A surface that mixes exposed aromatic rings, acidic and basic side chains, and a stretch of open backbone poses a chemical problem: a binder has to cover the greasy parts without leaving the polar ones unpartnered. Such a site, built mainly from helices and a loop, was the target here, on a DUF6573 family protein from the Bacillus cereus group. The binder was an antibody Fv. All structures and binding effects were computed rather than measured, and may be mistaken.

Target: MNSLFGPAIHTYTRAEAIADGSLIDISNTAKEAGITIPIAITKRVFDFMVDNESEKDPVAMDWKTYDICSMLVYAAKRLPGNSEMLYPIVRICNGEESNVNLKATILGGDNGEPVFTVSLPDED

Starting Fv: VH: EVQLVESGGGLVQPGGSLRLSCAASGFTFSDYAMHWVRQAPGKGLEWVAGIYLYFGDSYYADSVKGRFTISADTSKNTAYLQMNSLRAEDTAVYYCARGPYYGGGRLDYWGQGTLVTVSS VL: DIQMTQSPSSLSASVGDRVTITCRASQFGIFTTYAWYQQKPGKAPKLLIYGADKLESGVPSRFSGSGSGTDFTLTISSLQPEDFATYYCQQGQIDSSTFGQGTKVEIK

Predicted complex (target, then binder):
């Protein structure tokens, strides 16, 4: 009975999550910040940190994305060896600054390769 | 216009000291990192030191660690390289270069270089 | 530290040729970035490519970078007389950086 249903069950993939917008691939920006493995942020992180202005500014959105990557690099230098970590970052929204935490998790991707996912601390 | 101007190079005896300066203009100095990269006559590029001004962190190549000190004065938009216990193999043109506020690579602006010669 | 091994050490090519320069990192690094520089005699290096494959503003589109893992390539799609120079690859980490040994490109 297990073989009747096991191999036919479709597994929701990271590629599908990027395709449907649940994850936003930021790997292109991450290369310039010094992250060589794939990285994505959740839709909630994207809305909270990147696309969070009343009036969209693509230059500011690019800089906010770069800062997510740079602050991860900074935190990883100081917090060795964990597959999951919280790191602080300054959130800028309509000219207001606040301190928030993001959660970085390193896990296996669709092909077993190491990948980063950045989420809000209350996301699973 | 971004400009970086090195100064302070010259002839010095082995065991001597020298301080290089890199005067920066045309950008918000504290938003970047400053690096020193050297090139011995007829040789390739060698990274020497970097300072990340936003974070206050400094790092050194193993070949100069303990002898060289990178620093900056943000009120003067100037980075410095204090070089002590100089050796013949430190003879090179020393460039300062601007990098991102954090992260390696992308040295997008370079000064003209200043020659340091260590010889008896 | 990650060492960068660049090849060839020199090459000669004609105007219009496609030129490829390779660089190999001694090990893979998660927190590493890569760049390519051009240096003409008596001048400071000039950034061409950053983030392994991103063209710096003001650099002609005949220059391109590619690569992943430990193998990286600078390509000049149609060599011009002003491309006579030495080219360097670089790996950069927060606390260290290394350059390749350089590739001298001579125009026939």
């Amino acid at each position: 009975m297990n073989s009747l249903f096991g191999p036919a069950i479709h597994t929701y993939t990271r590629a599908e999550a990027i395709a449907d917008g649940s994850l936003i691939d930021i790997s292109n920006t991450a290369k310039e910040a010094g992250i060589t493995i794939p990285i994505a942020i959740t839709k909630r992180v994207f809305d909270f940190m990147v696309d969070n202005e009343s009036e969209k500014d693509p230059v500011a959105m690019d800089w906010k994305t770069y800062d997510i990557c740079s602050m991860l690099v900074y935190a990883a230098k100081r917090l060795p060896g964990n597959s999951e970590m919280l790191y602080p970052i300054v959130r800028i929204c309509n000219g207001e600054e606040s301190n928030v935490n993001l959660k970085a998790t390193i896990l296996g991707g669709d092909n077993g390769e190491p990948v980063f996912t950045v989420s809000l601390p209350d996301e699973d | 216009e971004v400009q970086l101007v090195e100064s302070g190079g010259g002839l010095v005896q082995p065991g001597g000291s020298l301080r290089l300066s890199c005067a920066a203009s045309g950008f918000t100095f504290s938003d970047y990192a400053m690096h020193w990269v050297r090139q011995a006559p007829g040789k390739g590029l060698e990274w020497v030191a970097g300072i990340y001004l936003y974070f206050g962190d400094s790092y050194y190549a193993d070949s100069v660690k303990g002898r060289f000190t990178i620093s900056a004065d943000t009120s003067k938009n100037t980075a410095y390289l204090q070089m002590n216990s100089l050796r013949a193999e430190d003879t090179a043109v020393y460039y300062c270069a601007r990098g991102p506020y954090y992260g390696g690579g992308r040295l997008d602006y370079w000064g003209q270089g200043t020659l340091v010669t260590v010889s008896s | 530290d990650i060492q960068m091994t660049q090849s060839p050490s020199s090459l000669s090519a004609s105007v219009g040729d496609r030129v490829t320069i390779t660089c190999r990192a001694s090990q893979f690094g998660i927190f590493t970035t890569y760049a390519w520089y051009q240096q003409k005699p008596g001048k400071a290096p000039k950034l061409l490519i950053y983030g392994a494959d991103k063209l710096e503003s003001g650099v002609p589109s005949r220059f391109s970078g590619s690569g992943s893992g430990t193998d990286f390539t600078l390509t000049i799609s149609s060599l011009q007389p002003e491309d006579f120079a030495t080219y360097y690859c670089q790996q950069g980490q927060i606390d260290s950086s290394t350059f390749g040994q350089g590739t001298k490109v001579e125009i026939k």

Numbering runs sequentially along each chain, without an antibody numbering scheme. Binder residues are marked heavy or light, and unmarked residues belong to the target. Each mutant was built from, and compared with, the best design so far, called the reference.

Light F28Q with light K54N rendered the binder far less potent in the prediction. In CDR-L1, light Phe28 had rested against Thr36 and Ile37. In CDR-L2, light Lys54 had hydrogen-bonded to Asn28 and lain against Glu32. The mutant had no reliable pose, so the damage could not be traced to lost ring surface, lost charge or both.

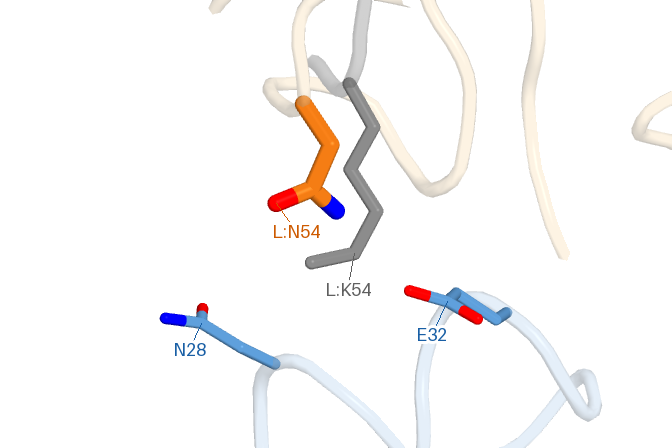
Light K54N beside Asn28 and Glu32, with the old side chain gray, the new one orange and target residues blue. Here and below, any dashes link polar atoms that lie close in one sampled model; the discussion ignores those that don't recur across predictions.

As I read the prediction, heavy P100E was a large loss for binding. Heavy Pro100, in CDR-H3, had only grazed Tyr66, yet the mutant could not be placed with confidence. An acid may have been unwelcome near Glu32, but the contacts did not settle the cause.

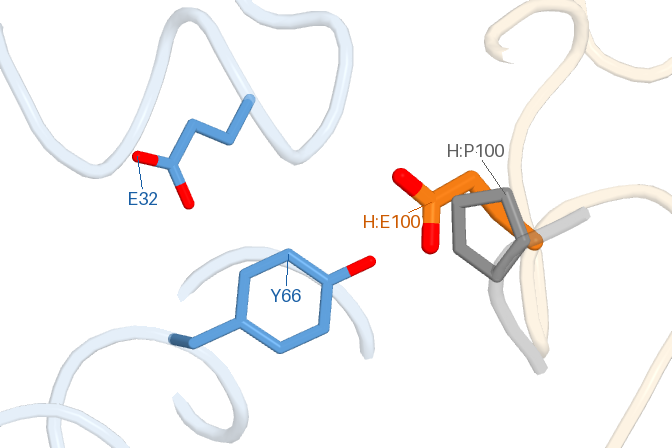
Heavy P100E near Glu32 and Tyr66.

Swapping in heavy Y101H with light F31Q, D53W and D95Y left a much weaker predicted binder. Heavy Tyr101 in CDR-H3 had met Tyr66 and hydrogen-bonded to Asp67. Light Phe31 in CDR-L1 had nestled among Ile35, Val73, Ala76 and Phe116, a nonpolar setting ill suited to an amide. Light Asp53 in CDR-L2 and light Asp95 in CDR-L3 had formed salt bridges with Lys31 and Lys77, respectively. No dependable pose emerged, and no swap could be singled out.

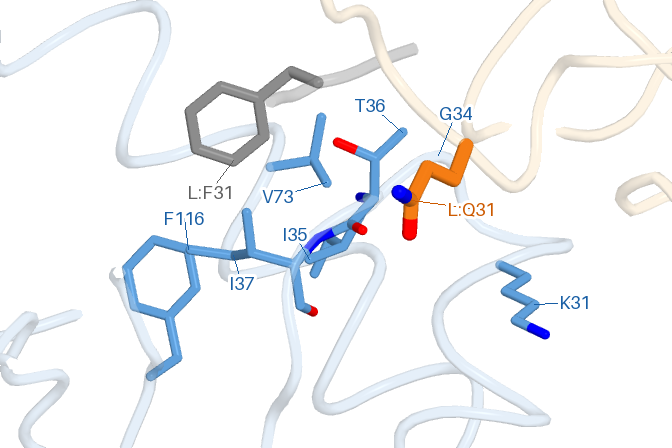
Light F31Q, laid onto the earlier design's pose, among Lys31, the Gly34 to Ile37 loop, Val73 and Phe116.

Heavy Y101R seemed to enhance predicted affinity. Arginine turned the hydrogen bond with Asp67 into a salt bridge and lay against Trp63 instead of Tyr66, while light Ile94 gained contact with Lys77. A long, flat-ended cation probably suited a spot offering both an acid and an aromatic face. This mutant became the reference.

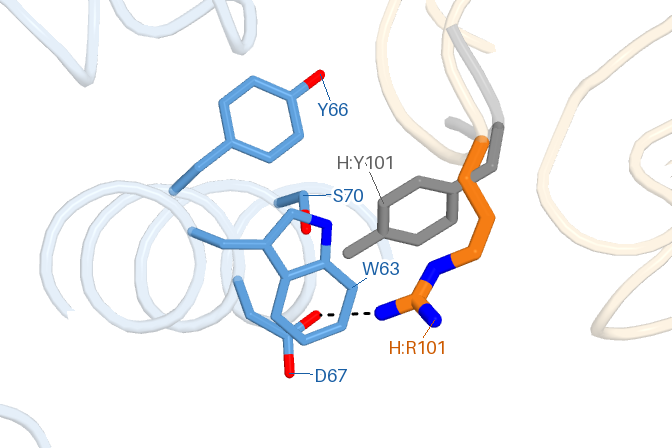
Heavy Y101R with Trp63, Tyr66, Asp67 and Ser70.

Heavy F29S and S30R with light A52T and I94L rendered the binder more potent in the model. The heavy swaps in CDR-H1 and light A52T in CDR-L2 made no lasting target contact before or after. Light Leu94, in CDR-L3, touched Tyr74 and Lys77 just as isoleucine had. The contacts did not explain the gain, and all four swaps were carried forward.

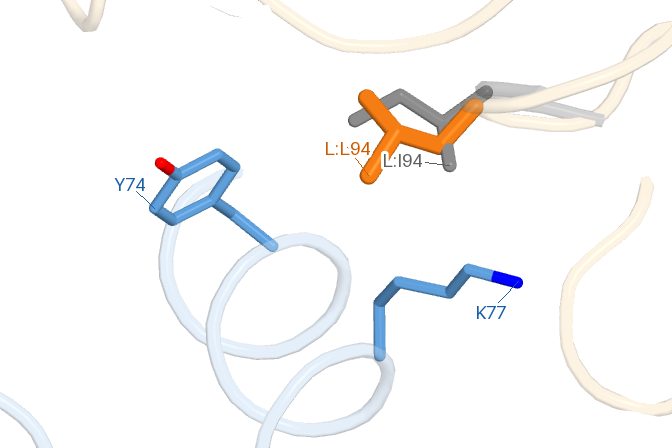
Light I94L beside Tyr74 and Lys77.

The way I see it, heavy D108A was a non-event for predicted binding. Neither side chain at this CDR-H3 position engaged the target steadily, which probably made the charge dispensable. Heavy Tyr102 picked up contact with Tyr74, but the reference stood.

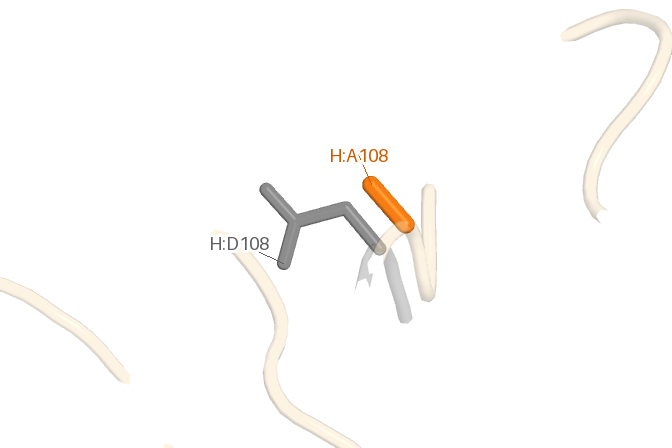
Heavy D108A, with no target residue close enough to be drawn.

Swapping in heavy D57W and Y59N with light I30L and G51A left a far weaker binder by prediction. In CDR-H2, heavy Trp57 still touched Tyr74 but lacked the aspartate's hydrogen bond to it and salt bridge to Arg78, while heavy Asn59 gave up faint contacts with Lys77 and Arg78. In CDR-L1, light Leu30 lost the isoleucine's backbone hydrogen bonds to Thr36 and its contact with Ile37, and light Phe28 and light Gly29 also let go of that loop. Closer contact of light Ala51 in CDR-L2 with Lys31 and Glu32, and gains in CDR-H3, did not compensate. The loosened loop pairing was a plausible cause, though no swap was isolated.

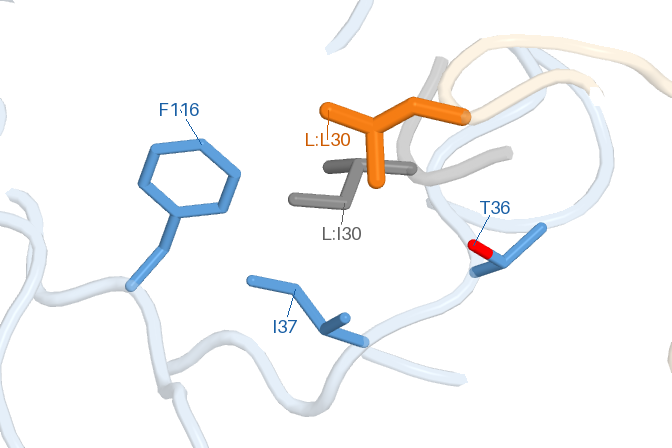
Light I30L near Thr36, Ile37 and Phe116.

Heavy P100W with heavy Y102F appeared to raise the computed affinity. Where proline had skimmed Tyr66, heavy Trp100 set its broad ring against Trp63, which heavy Asp31 now touched too. Further along CDR-H3, heavy Phe102 kept the tyrosine's contact with Ser70, added a backbone hydrogen bond there, and traded Met71 for Tyr74. Heavy Arg101 gained a backbone hydrogen bond to Tyr66, although heavy Asp57 lost its bond to Tyr74. Better covering of the target's aromatic rings was the likely benefit, and both swaps entered the reference together.

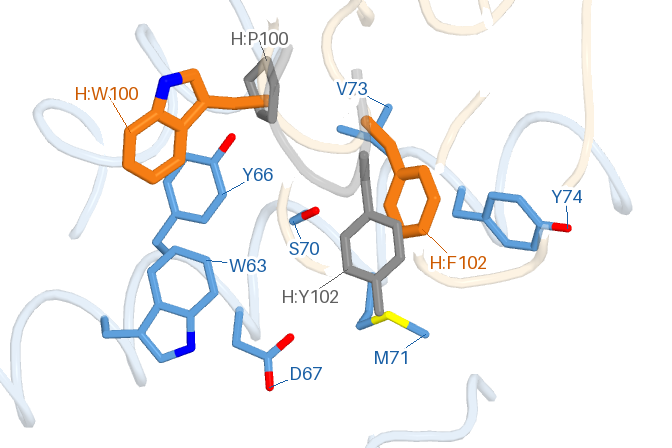
Heavy P100W and Y102F along Trp63, Tyr66, Asp67, Ser70 and Tyr74.

Heavy F102K rendered the binder less potent, according to the model. Lysine reached Asp67 for a salt bridge and touched Met71, but abandoned Ser70 and Tyr74. Heavy Arg101 also lost its backbone bond to Tyr66, and heavy Asp31 left Trp63. With Asp67 already paired, another cation was apparently worth less than the ring.

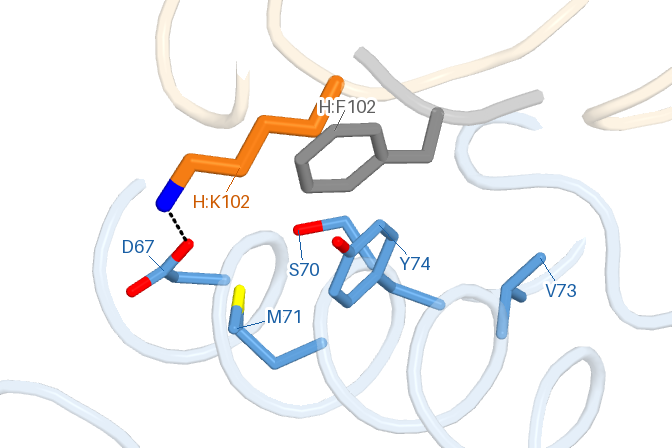
Heavy F102K near Asp67, Ser70, Met71 and Tyr74.

To my eye, heavy R101Y and R106F with light D53Q and K54F amounted to a large predicted loss. Heavy Tyr101 hydrogen-bonded to Asp67 without arginine's salt bridge or backbone bonds. Heavy Phe106 in CDR-H3 and light Gln53 forfeited salt bridges to Glu32 and Lys31, respectively, and light Phe54 touched Glu32 but no longer bonded to Asn28. Heavy Trp100 shifted from Trp63 to Tyr66. Every swap removed a charge, suggesting that these charges mattered collectively.

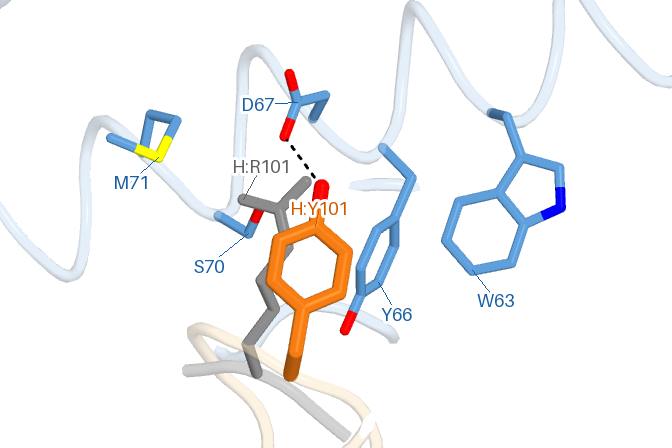
Heavy R101Y with Trp63, Tyr66, Asp67, Ser70 and Met71.

Swapping in light L94I left an about equally good predicted binder. Both isomers lay against Tyr74 and Lys77, and the reference was kept. This reversal hinted that the earlier four-swap gain owed little to leucine, although the background had since changed.

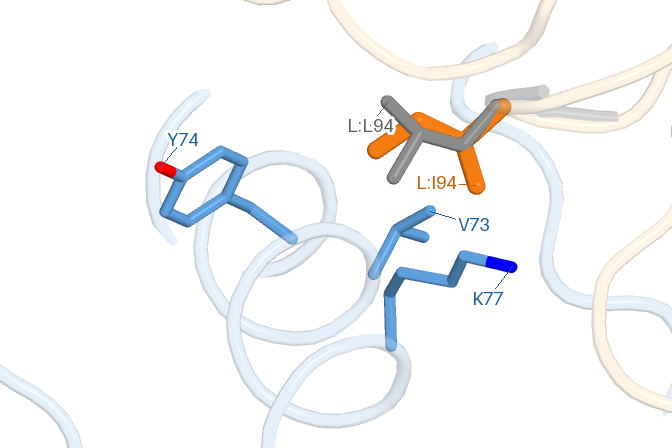
Light L94I beside Val73, Tyr74 and Lys77.

Heavy Y59F seemed to leave modelled affinity intact. The tyrosine had only brushed Tyr74, and phenylalanine made no persistent contact, so the hydroxyl presumably contributed little. The reference was unchanged.

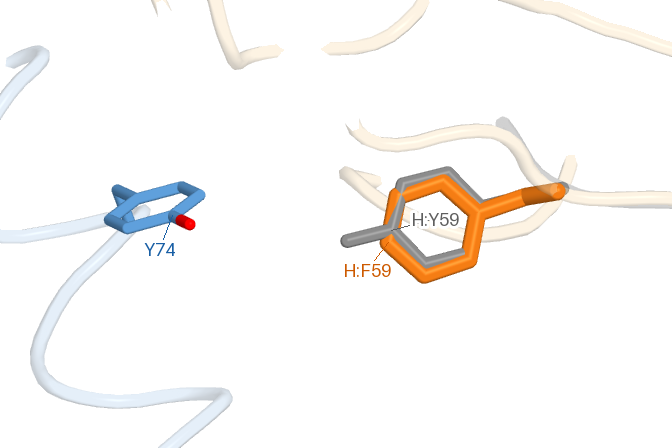
Heavy Y59F near Tyr74.

Light L94F rendered the binder less potent in the calculation. The ring met Tyr74 and Lys77 as leucine had, and light Lys54 even gained a salt bridge to Glu32. The contacts did not account for the decline, though a rigid ring may have fitted less comfortably than either branched aliphatic chain.

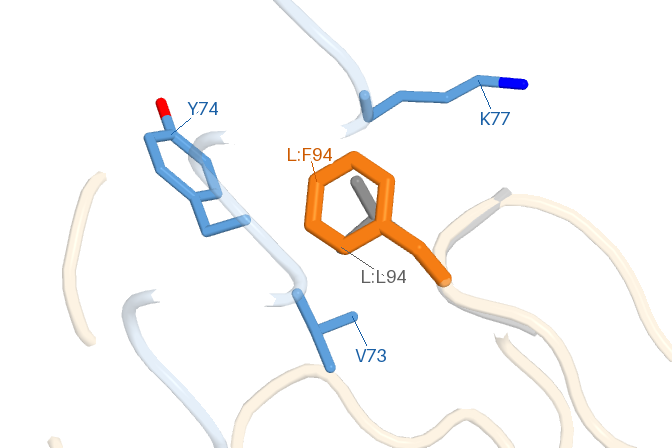
Light L94F beside Val73, Tyr74 and Lys77.

As I see it, heavy F55I with light F28Y was a loss for predicted binding. In CDR-H2, heavy Ile55 kept the phenylalanine's contact with Tyr74 but not with Met71. Light Tyr28 gained a hydrogen bond to Thr36 but left Ile37, and heavy Arg101 lost its backbone bond to Tyr66. Reduced nonpolar contact may have outweighed the new bond, but the swaps were not separated.

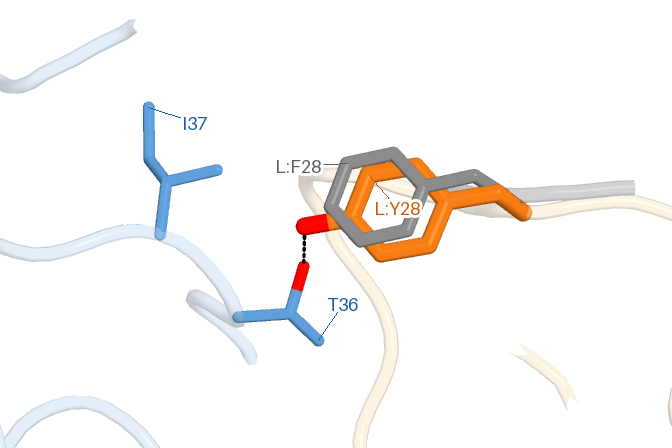
Light F28Y beside Thr36 and Ile37.

The best design overall carried heavy F29S, S30R, P100W, Y101R and Y102F with light A52T and I94L. Its interface was modelled with confidence, and it was predicted to bind far better than the start.

Final Fv: VH: EVQLVESGGGLVQPGGSLRLSCAASGFTSRDYAMHWVRQAPGKGLEWVAGIYLYFGDSYYADSVKGRFTISADTSKNTAYLQMNSLRAEDTAVYYCARGWRFGGGRLDYWGQGTLVTVSS VL: DIQMTQSPSSLSASVGDRVTITCRASQFGIFTTYAWYQQKPGKAPKLLIYGTDKLESGVPSRFSGSGSGTDFTLTISSLQPEDFATYYCQQGQLDSSTFGQGTKVEIK

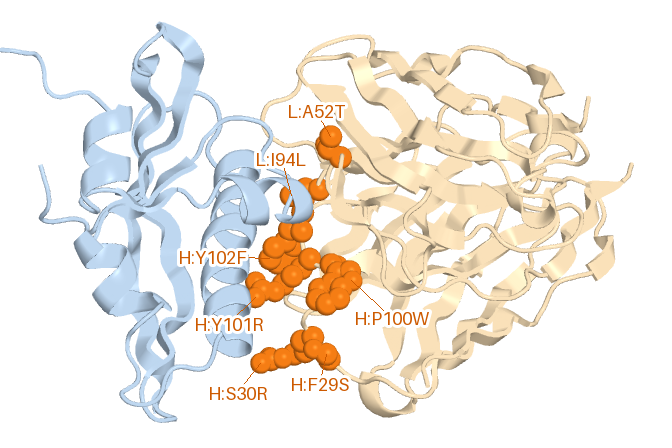
The final complex, with the target pale blue, the binder pale orange and side chains that differ from the start as orange spheres.

The predictions favored a CDR-H3 with arginine at heavy 101 for Asp67, flanked by rings: tryptophan at heavy 100 against Trp63, and phenylalanine at heavy 102 against Ser70 and Tyr74. Light 94 suited leucine or isoleucine, while heavy Y59F and D108A made little difference.

On evidence from grouped swaps only, they also favored keeping the phenylalanines at heavy 55, light 28 and light 31, and light Ile30 within the CDR-L1 backbone pairing to Gly34 and Thr36. The same held for the charged partners: heavy Arg106 for Glu32, light Asp53 for Lys31, light Lys54 for Asn28 and light Asp95 for Lys77. They disfavored glutamate at heavy 100, lysine at heavy 102, phenylalanine at light 94, and stripping several paired charges at once.